An exposed methionine, set among isoleucines along a helix, marked the binding site on this target, a probable sensor/response regulator hybrid from Vibrionaceae. All structures and changes in binding described here were predicted by computation, and none was measured.

Target sequence: MLVVDDIKMNQIIIKEMLSKLSIKPDITNNGIEALEAAKSKEYDIILMDCRMPEMDGFEATTKLRERAFKRPIIALTASTTKTERALCFDSGMDDVLTKPYRAADLLHLLTKWCHP

Starting minibinder, 67 residues: GPLPSLKELAEMLEEMMKNAKEDKKGLIRFAYQRLLKAIKIEKEDPDRSRRIARGIFQYILYYRENQ

Co-folded model of the target and the binder:
């Protein structure tokens, strides 16, 4: 699992939530680092924050899909607008997790996409 | 949902610190340091300030749920 988010509090909280599920994610701070990480390791799922400096989640997702990355990419977004949601899917994201999210919301989403 | 103001987030973190168990205080202090950063950059980089503030609010909700 790769988590892409530049905000330290977000990284800490998602690590704690995933730790309770016995998951240790790799964490990157922007889309550029995410693209580099995906070259070096095969991830079964990516949790991608939408708004980041350097390269945002939309551009990073577009580039991952151009590189034939086929696994689920889940948007992490603060926005509930139809426009932002459409941007997520148009860039190649498979689903959306709206901030603030609870541990139960994260579990439900992982159960949906991380099927054996 | 609506993001609390930086002042409201400060009040929430201060209340949490008053009632916190010792093993929780380190992360509450770290969250307060992030709040001070958000205040410092609010005028010059308001987008980053809001994104830091959202992270603090995510933490506060997580803390309250796990009491």
């Amino acid at each position: 699992m790769l988590v892409v988010d530049d905000i330290k509090m977000n990284q800490i909280i998602i690590k704690e939530m995933l730790s309770k599920l016995s998951i240790k994610p790799d964490i990157t701070n922007n889309g550029i680092e995410a693209l580099e990480a995906a070259k070096s390791k095969e991830y079964d799922i990516i949790l991608m924050d939408c708004r980041m400096p350097e390269m945002d989640g939309f551009e990073a997702t577009t580039k991952l899909r151009e590189r034939a990355f086929k696994r689920p990419i889940i948007a992490l977004t603060a926005s509930t607008t139809k426009t932002e949601r459409a941007l997520c899917f148009d860039s190649g994201m498979d689903d959306v997790l709206t901030k603030p999210y609870r541990a139960a919301d994260l579990l439900h989403l992982l159960t949906k996409w991380c099927h054996p | 949902g609506p993001l609390p103001s930086l002042k409201e987030l400060a009040e929430m973190l201060e209340e949490m610190m008053k009632n916190a168990k010792e093993d929780k205080k380190g992360l509450i202090r770290f969250a307060y340091q992030r709040l001070l950063k958000a205040i410092k950059i609010e005028k010059e980089d308001p987008d980053r300030s809001r994104r830091i503030a959202r992270g603090i609010f995510q933490y506060i909700l997580y803390y309250r749920e796990n009491q």

The binder's second helix lay against that methionine, Met9, and nearby Lys8 and Ile12. Its third helix met the same target helix and the loops around Asp6, Ala78 and Pro100. Each round mutated the parent sequence, meaning the best design so far, and mutations were carried forward only when the variant outperformed it.

## Round 1: positions 52, 61 and 65

Ile52Met, Leu61Ala and Glu65Leu together underperformed the parent sequence in silico by a wide margin. Ala61 still touched target Pro100, Leu65 settled against Pro100, Tyr101 and Arg102, and Met52 found no stable partner. The binder shifted, and its Arg51 lost salt bridges to target Asp6 and Asp49 along with contact to Ile7. Those losses may have outweighed the new packing.

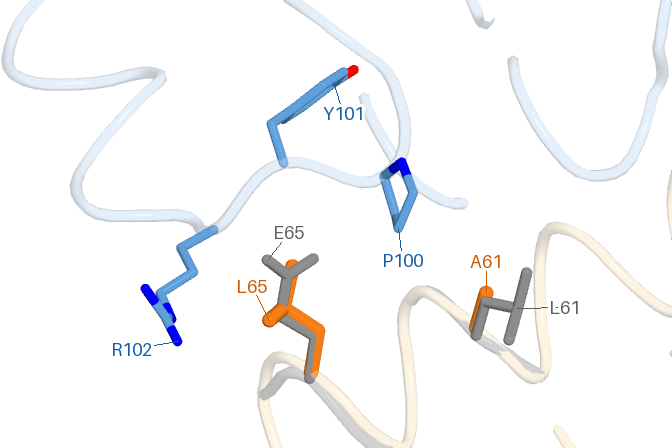
Glu65Leu and Leu61Ala, with the old binder laid onto the new pose, old side chains in gray, new ones in orange, and target Pro100, Tyr101 and Arg102 in blue. Throughout, dashed lines are the polar contacts of just the one model drawn; a bond that most other predictions lack is treated as absent in the text.

## Round 2: position 30

Phe30Leu performed about level with the parent sequence in silico and was not kept. The phenylalanine had spanned target Lys8, Met9 and Ile12, whereas leucine reached only Met9. A hydrophobic contact with the methionine was apparently enough here.

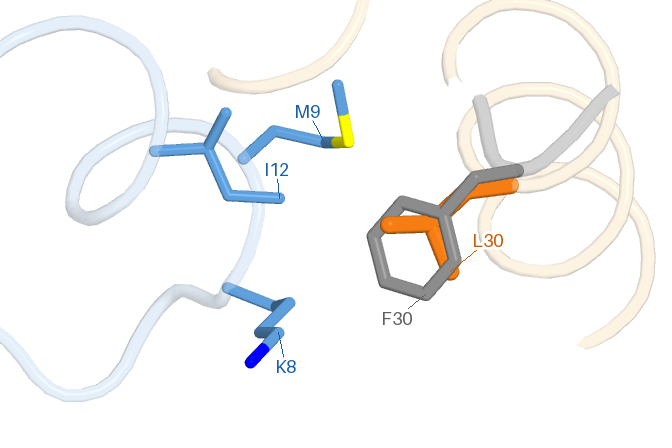
Phe30Leu beside target Lys8, Met9 and Ile12.

## Round 3: positions 30, 31 and 34

The combination of Phe30Lys, Ala31Gly and Arg34Lys greatly underperformed in silico. Lys30 retained only target Ile12, Gly31 scarcely reached Met9, and Lys34 lay against Lys8 and Met9. Poorer nonpolar cover for the methionine and a helix-weakening glycine were both plausible causes.

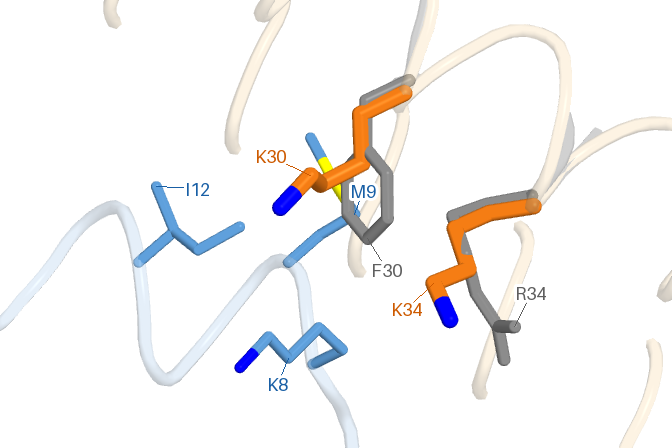
Phe30Lys and Arg34Lys with target Lys8, Met9 and Ile12.

## Round 4: position 31

On its own, Ala31Pro underperformed severely in silico. Proline touched target Met9 as alanine had, but binder Leu27 left Ile12, while binder Arg54 gained Lys99. Proline lacks the backbone hydrogen used in helical hydrogen bonds, so it probably disturbed the second helix.

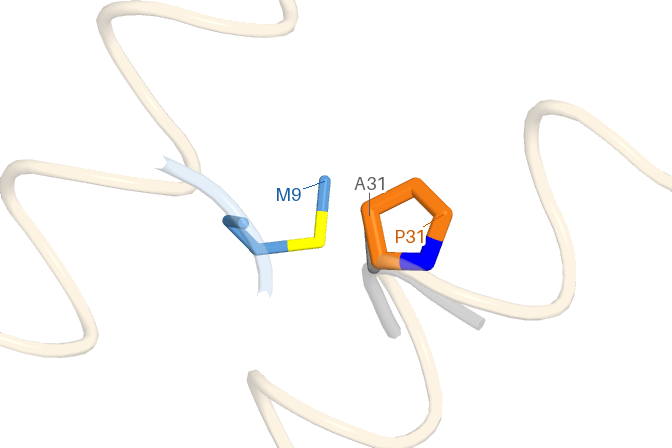
Ala31Pro next to target Met9.

## Round 5: position 48

Arg48Tyr outperformed the parent sequence in silico and was carried forward. The arginine had made no lasting contact with the target, whereas tyrosine rested against Ile7. Its ring likely helped by covering this hydrophobic loop residue, extending the interface to an unused binder position.

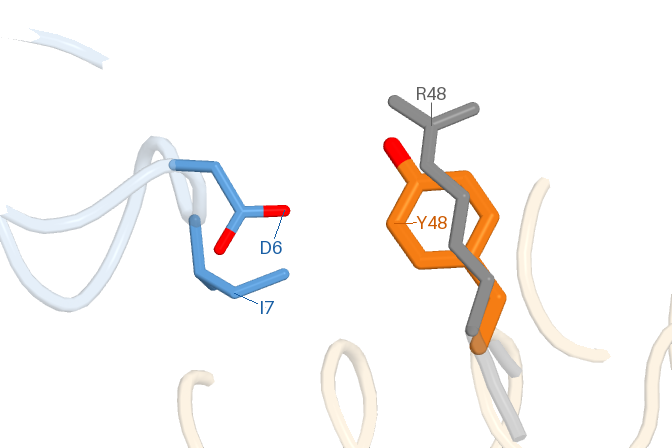
Arg48Tyr with target Asp6 and Ile7.

## Round 6: position 58

With Gln58Leu, the design underperformed in silico. Leucine kept the contacts with target Pro100 and Tyr101 and added Asn10 and Ile13, but could not reproduce glutamine's hydrogen bond to the Tyr101 backbone. That bond seemed worth more than the extra packing, perhaps because covering a backbone polar group without a partner is costly.

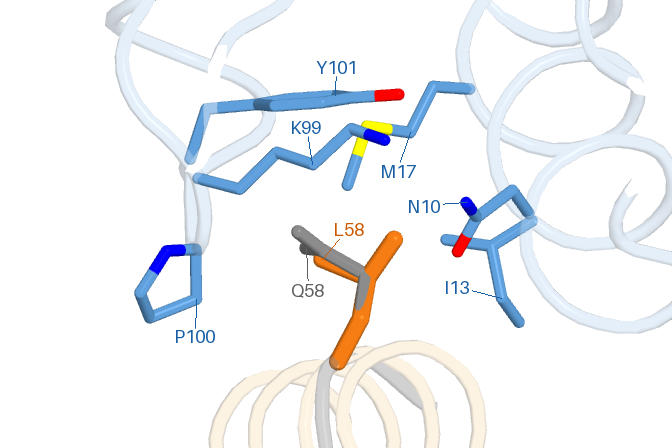
Gln58Leu among target Asn10, Ile13, Pro100 and Tyr101.

## Round 7: positions 48, 54 and 65

A variant carrying Tyr48Phe, Arg54Lys and Glu65Asp underperformed heavily in silico. Phe48 stayed on target Ile7, Lys54 largely withdrew from Ala78, and Asp65 formed a salt bridge with Arg102, which glutamate had only brushed. These modest changes did not explain so large a decline.

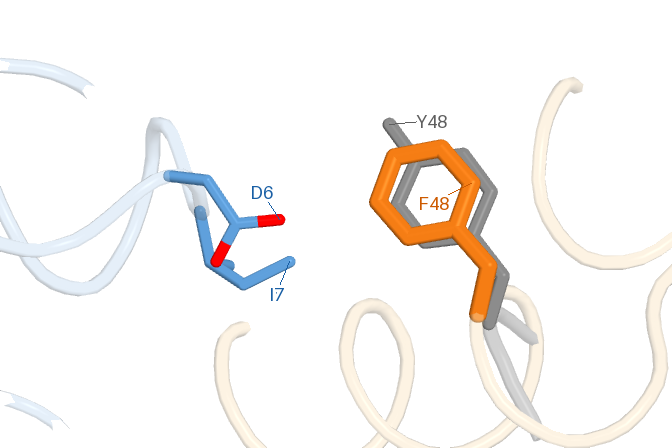
Tyr48Phe near target Asp6 and Ile7.

## Round 8: position 34

Arg34Leu underperformed the parent sequence in silico. Both side chains touched target Met9, but with leucine present, binder Ala31 lost its own contact with that residue. The branched side chain may have fitted less well around the methionine, despite being more hydrophobic.

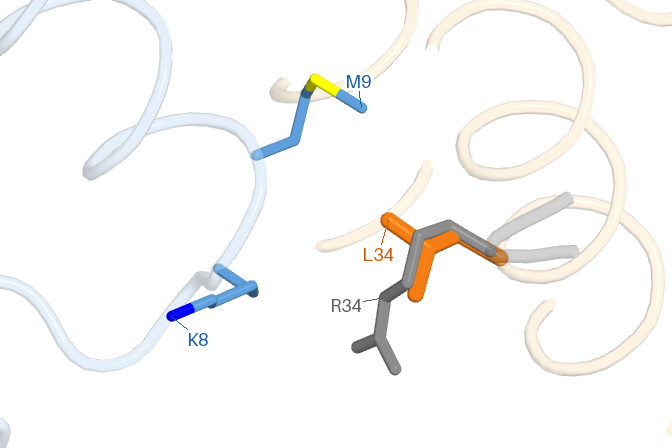
Arg34Leu beside target Lys8 and Met9.

## Round 9: positions 34, 58 and 62

Combining Arg34Leu and Gln58Leu with Tyr62Phe gave a design that underperformed in silico. Binder Ala31 again lost target Met9, and the hydrogen bond to the target's Tyr101 backbone again disappeared. Phe62 preserved tyrosine's contacts with target Ile13, Glu16 and Met17. Since each leucine had already been unfavorable alone, the result said little about the tyrosine hydroxyl.

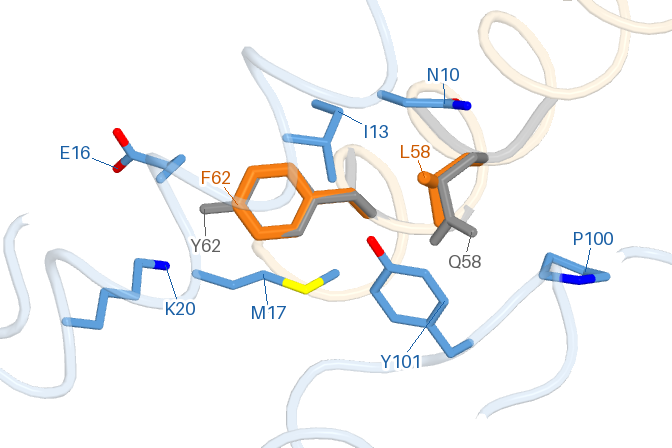
Gln58Leu and Tyr62Phe with target Ile13, Glu16, Met17, Pro100 and Tyr101.

## Round 10: positions 34, 54 and 61

Together, Arg34Gln, Arg54Gln and Leu61Val outperformed in silico, and all three joined Tyr48 in the parent sequence. Gln54 kept target Ala78 and added Lys99, while Val61 kept Pro100 and added Arg102. Binder Gln34 and Ala31 no longer held Met9. Broader loop contact may have helped, as may removing positive charges near target Lys8 and Lys99, but no single mutation could be credited.

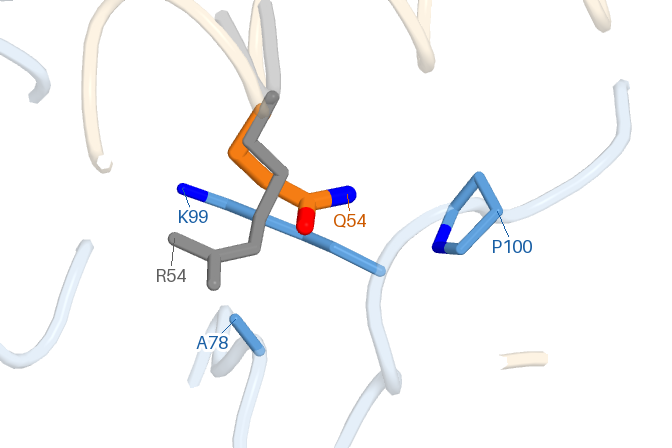
Arg54Gln alongside target Ala78, Lys99 and Pro100.

## Round 11: positions 51, 57 and 66

Arg51Tyr, Phe57Leu and Asn66Phe underperformed the new parent sequence in silico. Tyr51 still touched Ile7 and the target's own Arg51, but lost the salt bridge to Asp6 and the hydrogen bond to that arginine's backbone. Leu57 remained on target Pro100, and Phe66 lay against Lys20 and Ala103. Neither binder position 62 nor 66 now hydrogen-bonded to Lys20. Exchanging polar bonds for packing appeared to be a poor trade.

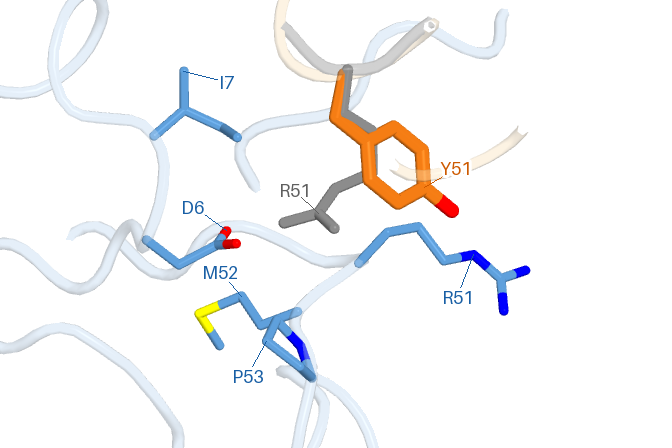
Binder Arg51Tyr with target Asp6, Ile7 and Arg51.

## Round 12: positions 57, 58 and 65

The set of Phe57Trp, Gln58Arg and Glu65Ile sharply underperformed in silico. Trp57 and Ile65 had no consistent target contact, binder Gln54 left Ala78 and Lys99, and binder Val61 left Pro100. Arg58 exchanged the bond to the target's Tyr101 backbone for one to Asn10 and brought its positive charge close to Lys99. Repulsion there may have helped loosen the binder from the loop, and renewed contacts with target Met9 did not compensate.

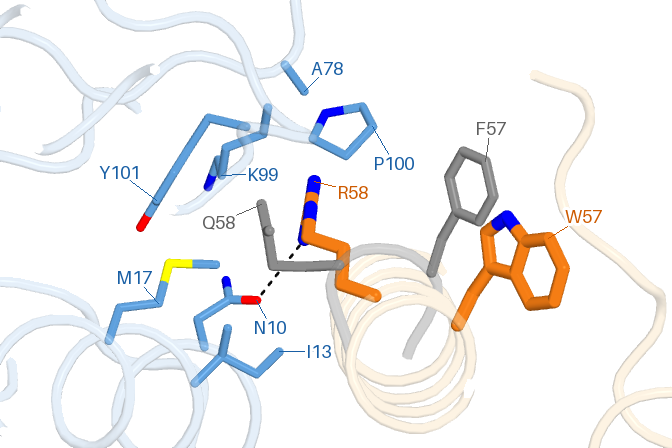
Gln58Arg and Phe57Trp among target Asn10, Lys99, Pro100 and Tyr101.

## Round 13: position 65

In silico, Glu65Asp roughly matched the parent sequence, so glutamate stayed. Aspartate remained against target Arg102 and gained a salt bridge to it, but gave up a hydrogen bond to the Ala103 backbone. The two effects may have cancelled. This hinted that the decline in round 7 involved the other mutations, although the parent sequence had since changed.

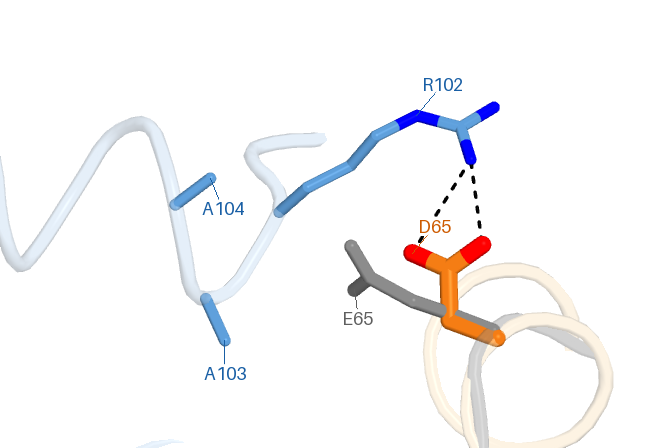
Glu65Asp near target Arg102, Ala103 and Ala104.

## Round 14: positions 27, 30 and 66

With Leu27Glu, Phe30Ser and Asn66Ser, the binder underperformed in silico. Glu27 traded contact with target Ile12 for a place near the similarly charged Glu16, and Ser30 only grazed Met9. Binder positions 62 and 66 both lost their hydrogen bonds to target Lys20. Repulsion, reduced hydrophobic cover and the missing bonds could each have contributed.

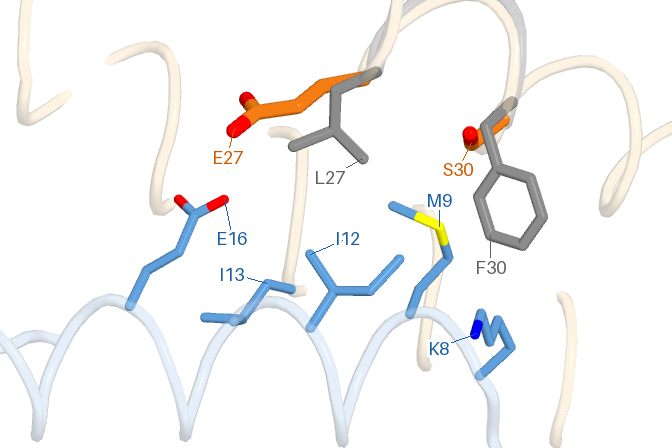
Leu27Glu and Phe30Ser with target Lys8, Met9, Ile12 and Glu16.

## Round 15: position 30

Phe30Trp neither outperformed nor underperformed appreciably in silico, and was not adopted. Tryptophan covered target Lys8, Met9 and Ile12 as phenylalanine had, and binder Gln58 picked up Ile13. Taken with the leucine variant, this suggested that position 30 accepted hydrophobic side chains of quite different sizes.

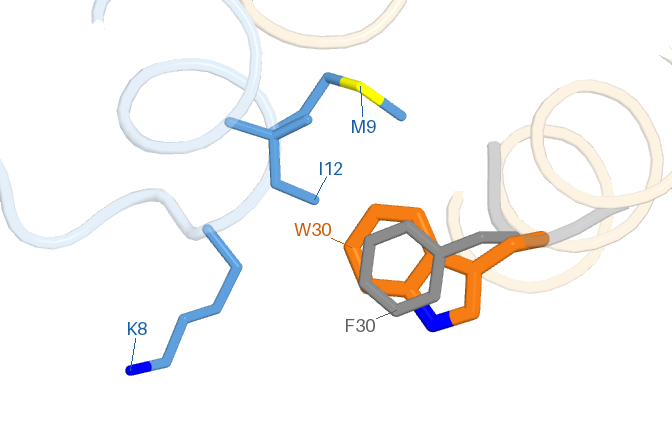
Phe30Trp beside target Lys8, Met9 and Ile12.

## Round 16: position 59

Tyr59Gly was on a par with the parent sequence in silico, which therefore kept its tyrosine. The ring's contacts with target Met9 and Ile13 nearly vanished, and binder Tyr62 lost its bond to Lys20. Binder Leu27 moved from Ile12 to Ile13, which binder Gln58 also reached, so neighbors may have filled in for the missing ring.

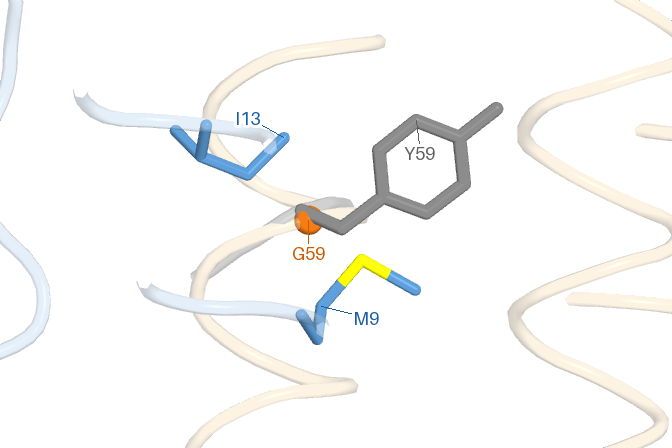
Tyr59Gly with target Met9 and Ile13.

## Round 17: positions 55, 61 and 66

Introducing Gly55His, Val61Ile and Asn66Tyr made the design underperform drastically in silico. The binder could not be placed reliably, leaving its new contacts unknown. Previously, Val61 had touched target Pro100 and Arg102, Asn66 had bonded to Lys20, and Gly55 had just skimmed Ile7, Met9 and Asn10. Histidine may have been too large for the glycine's space, but it was not tested alone.

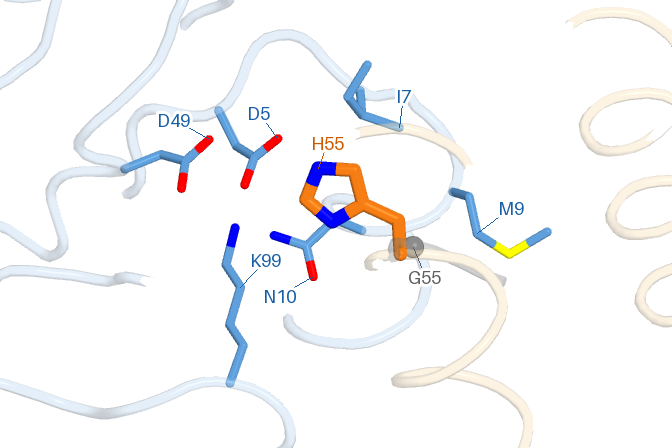
Gly55His with target Ile7, Met9 and Asn10.

## Round 18: position 56

The single mutation Ile56Trp greatly underperformed in silico. Isoleucine had made only glancing contact with target Met9, and with tryptophan no trustworthy binding arrangement emerged. The bulky ring might have crowded the interface or disrupted the binder's own core, but no contacts were available to distinguish these explanations.

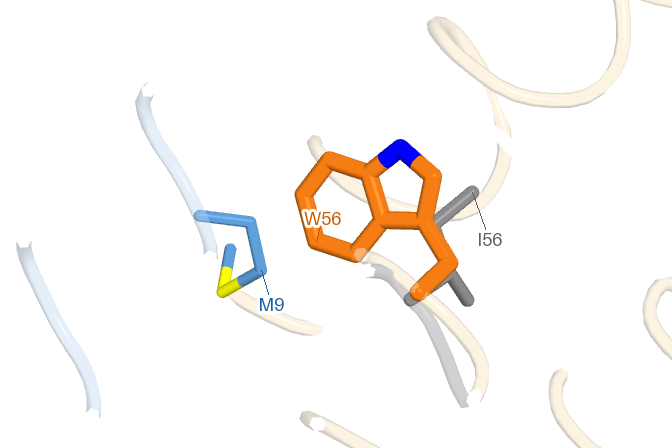
Ile56Trp with target Met9.

## Round 19: positions 31, 51 and 62

Ala31Ile, Arg51His and Tyr62His jointly underperformed in silico by a large margin. His51 replaced the salt bridge to target Asp6 with a hydrogen bond, and His62 bonded to Glu16 instead of Lys20. Ile31 engaged target Met9, while binder Phe30 lost Met9 and Ile12, and binder Tyr48 left Ile7 for a bond to Asp6. The lost charge pair and hydrophobic contacts probably outweighed the gains.

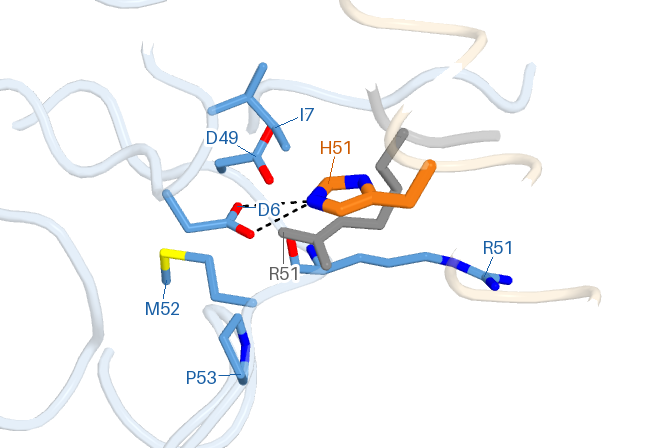
Binder Arg51His among target Asp6, Ile7, Asp49 and Arg51.

## The final design and the target's preferences

The best design came from round 10 and far outperformed the starting binder in silico. It carried Arg34Gln, Arg48Tyr, Arg54Gln and Leu61Val, and its interface was predicted with confidence.

Final sequence: GPLPSLKELAEMLEEMMKNAKEDKKGLIRFAYQQLLKAIKIEKEDPDYSRRIAQGIFQYIVYYRENQ

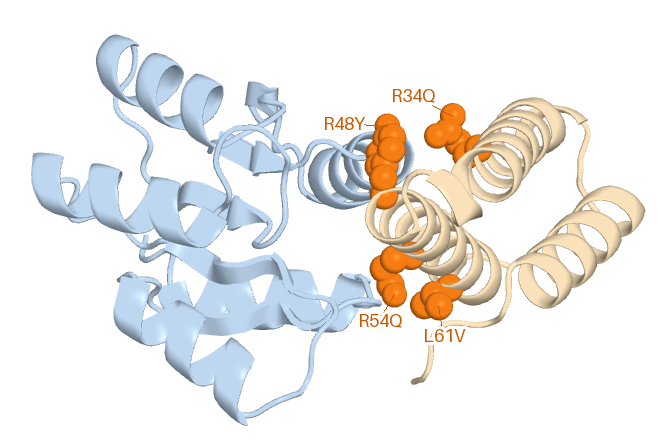
The whole final complex, with the target in pale blue, the binder in pale orange and side chains that differ from the start as orange spheres.

The predictions favored a binder whose third helix combined hydrophobic cover with well-placed polar bonds. The clearest evidence supported tyrosine at 48 against target Ile7 and glutamine at 58 bonded to the Tyr101 backbone. Combined mutations suggested keeping arginine at 51 for target Asp6, glutamine at 54 beside Ala78 and Lys99, and valine at 61 with phenylalanine at 57 over Pro100. They likewise supported tyrosine at 62 across target Ile13, Glu16 and Met17, with asparagine at 66 near Lys20. Either acidic residue served at 65, beside target Arg102, and the ring at 59 appeared dispensable.

On the second helix, the predictions favored hydrophobic side chains at 27 and 30 over target Ile12 and Met9, with alanine at 31 and glutamine at 34. They disfavored proline at 31, leucine at 34 or 58, and tryptophan at 56. Less directly, they argued against bulk at 55, positive charge near target Lys99 and negative charge near target Glu16.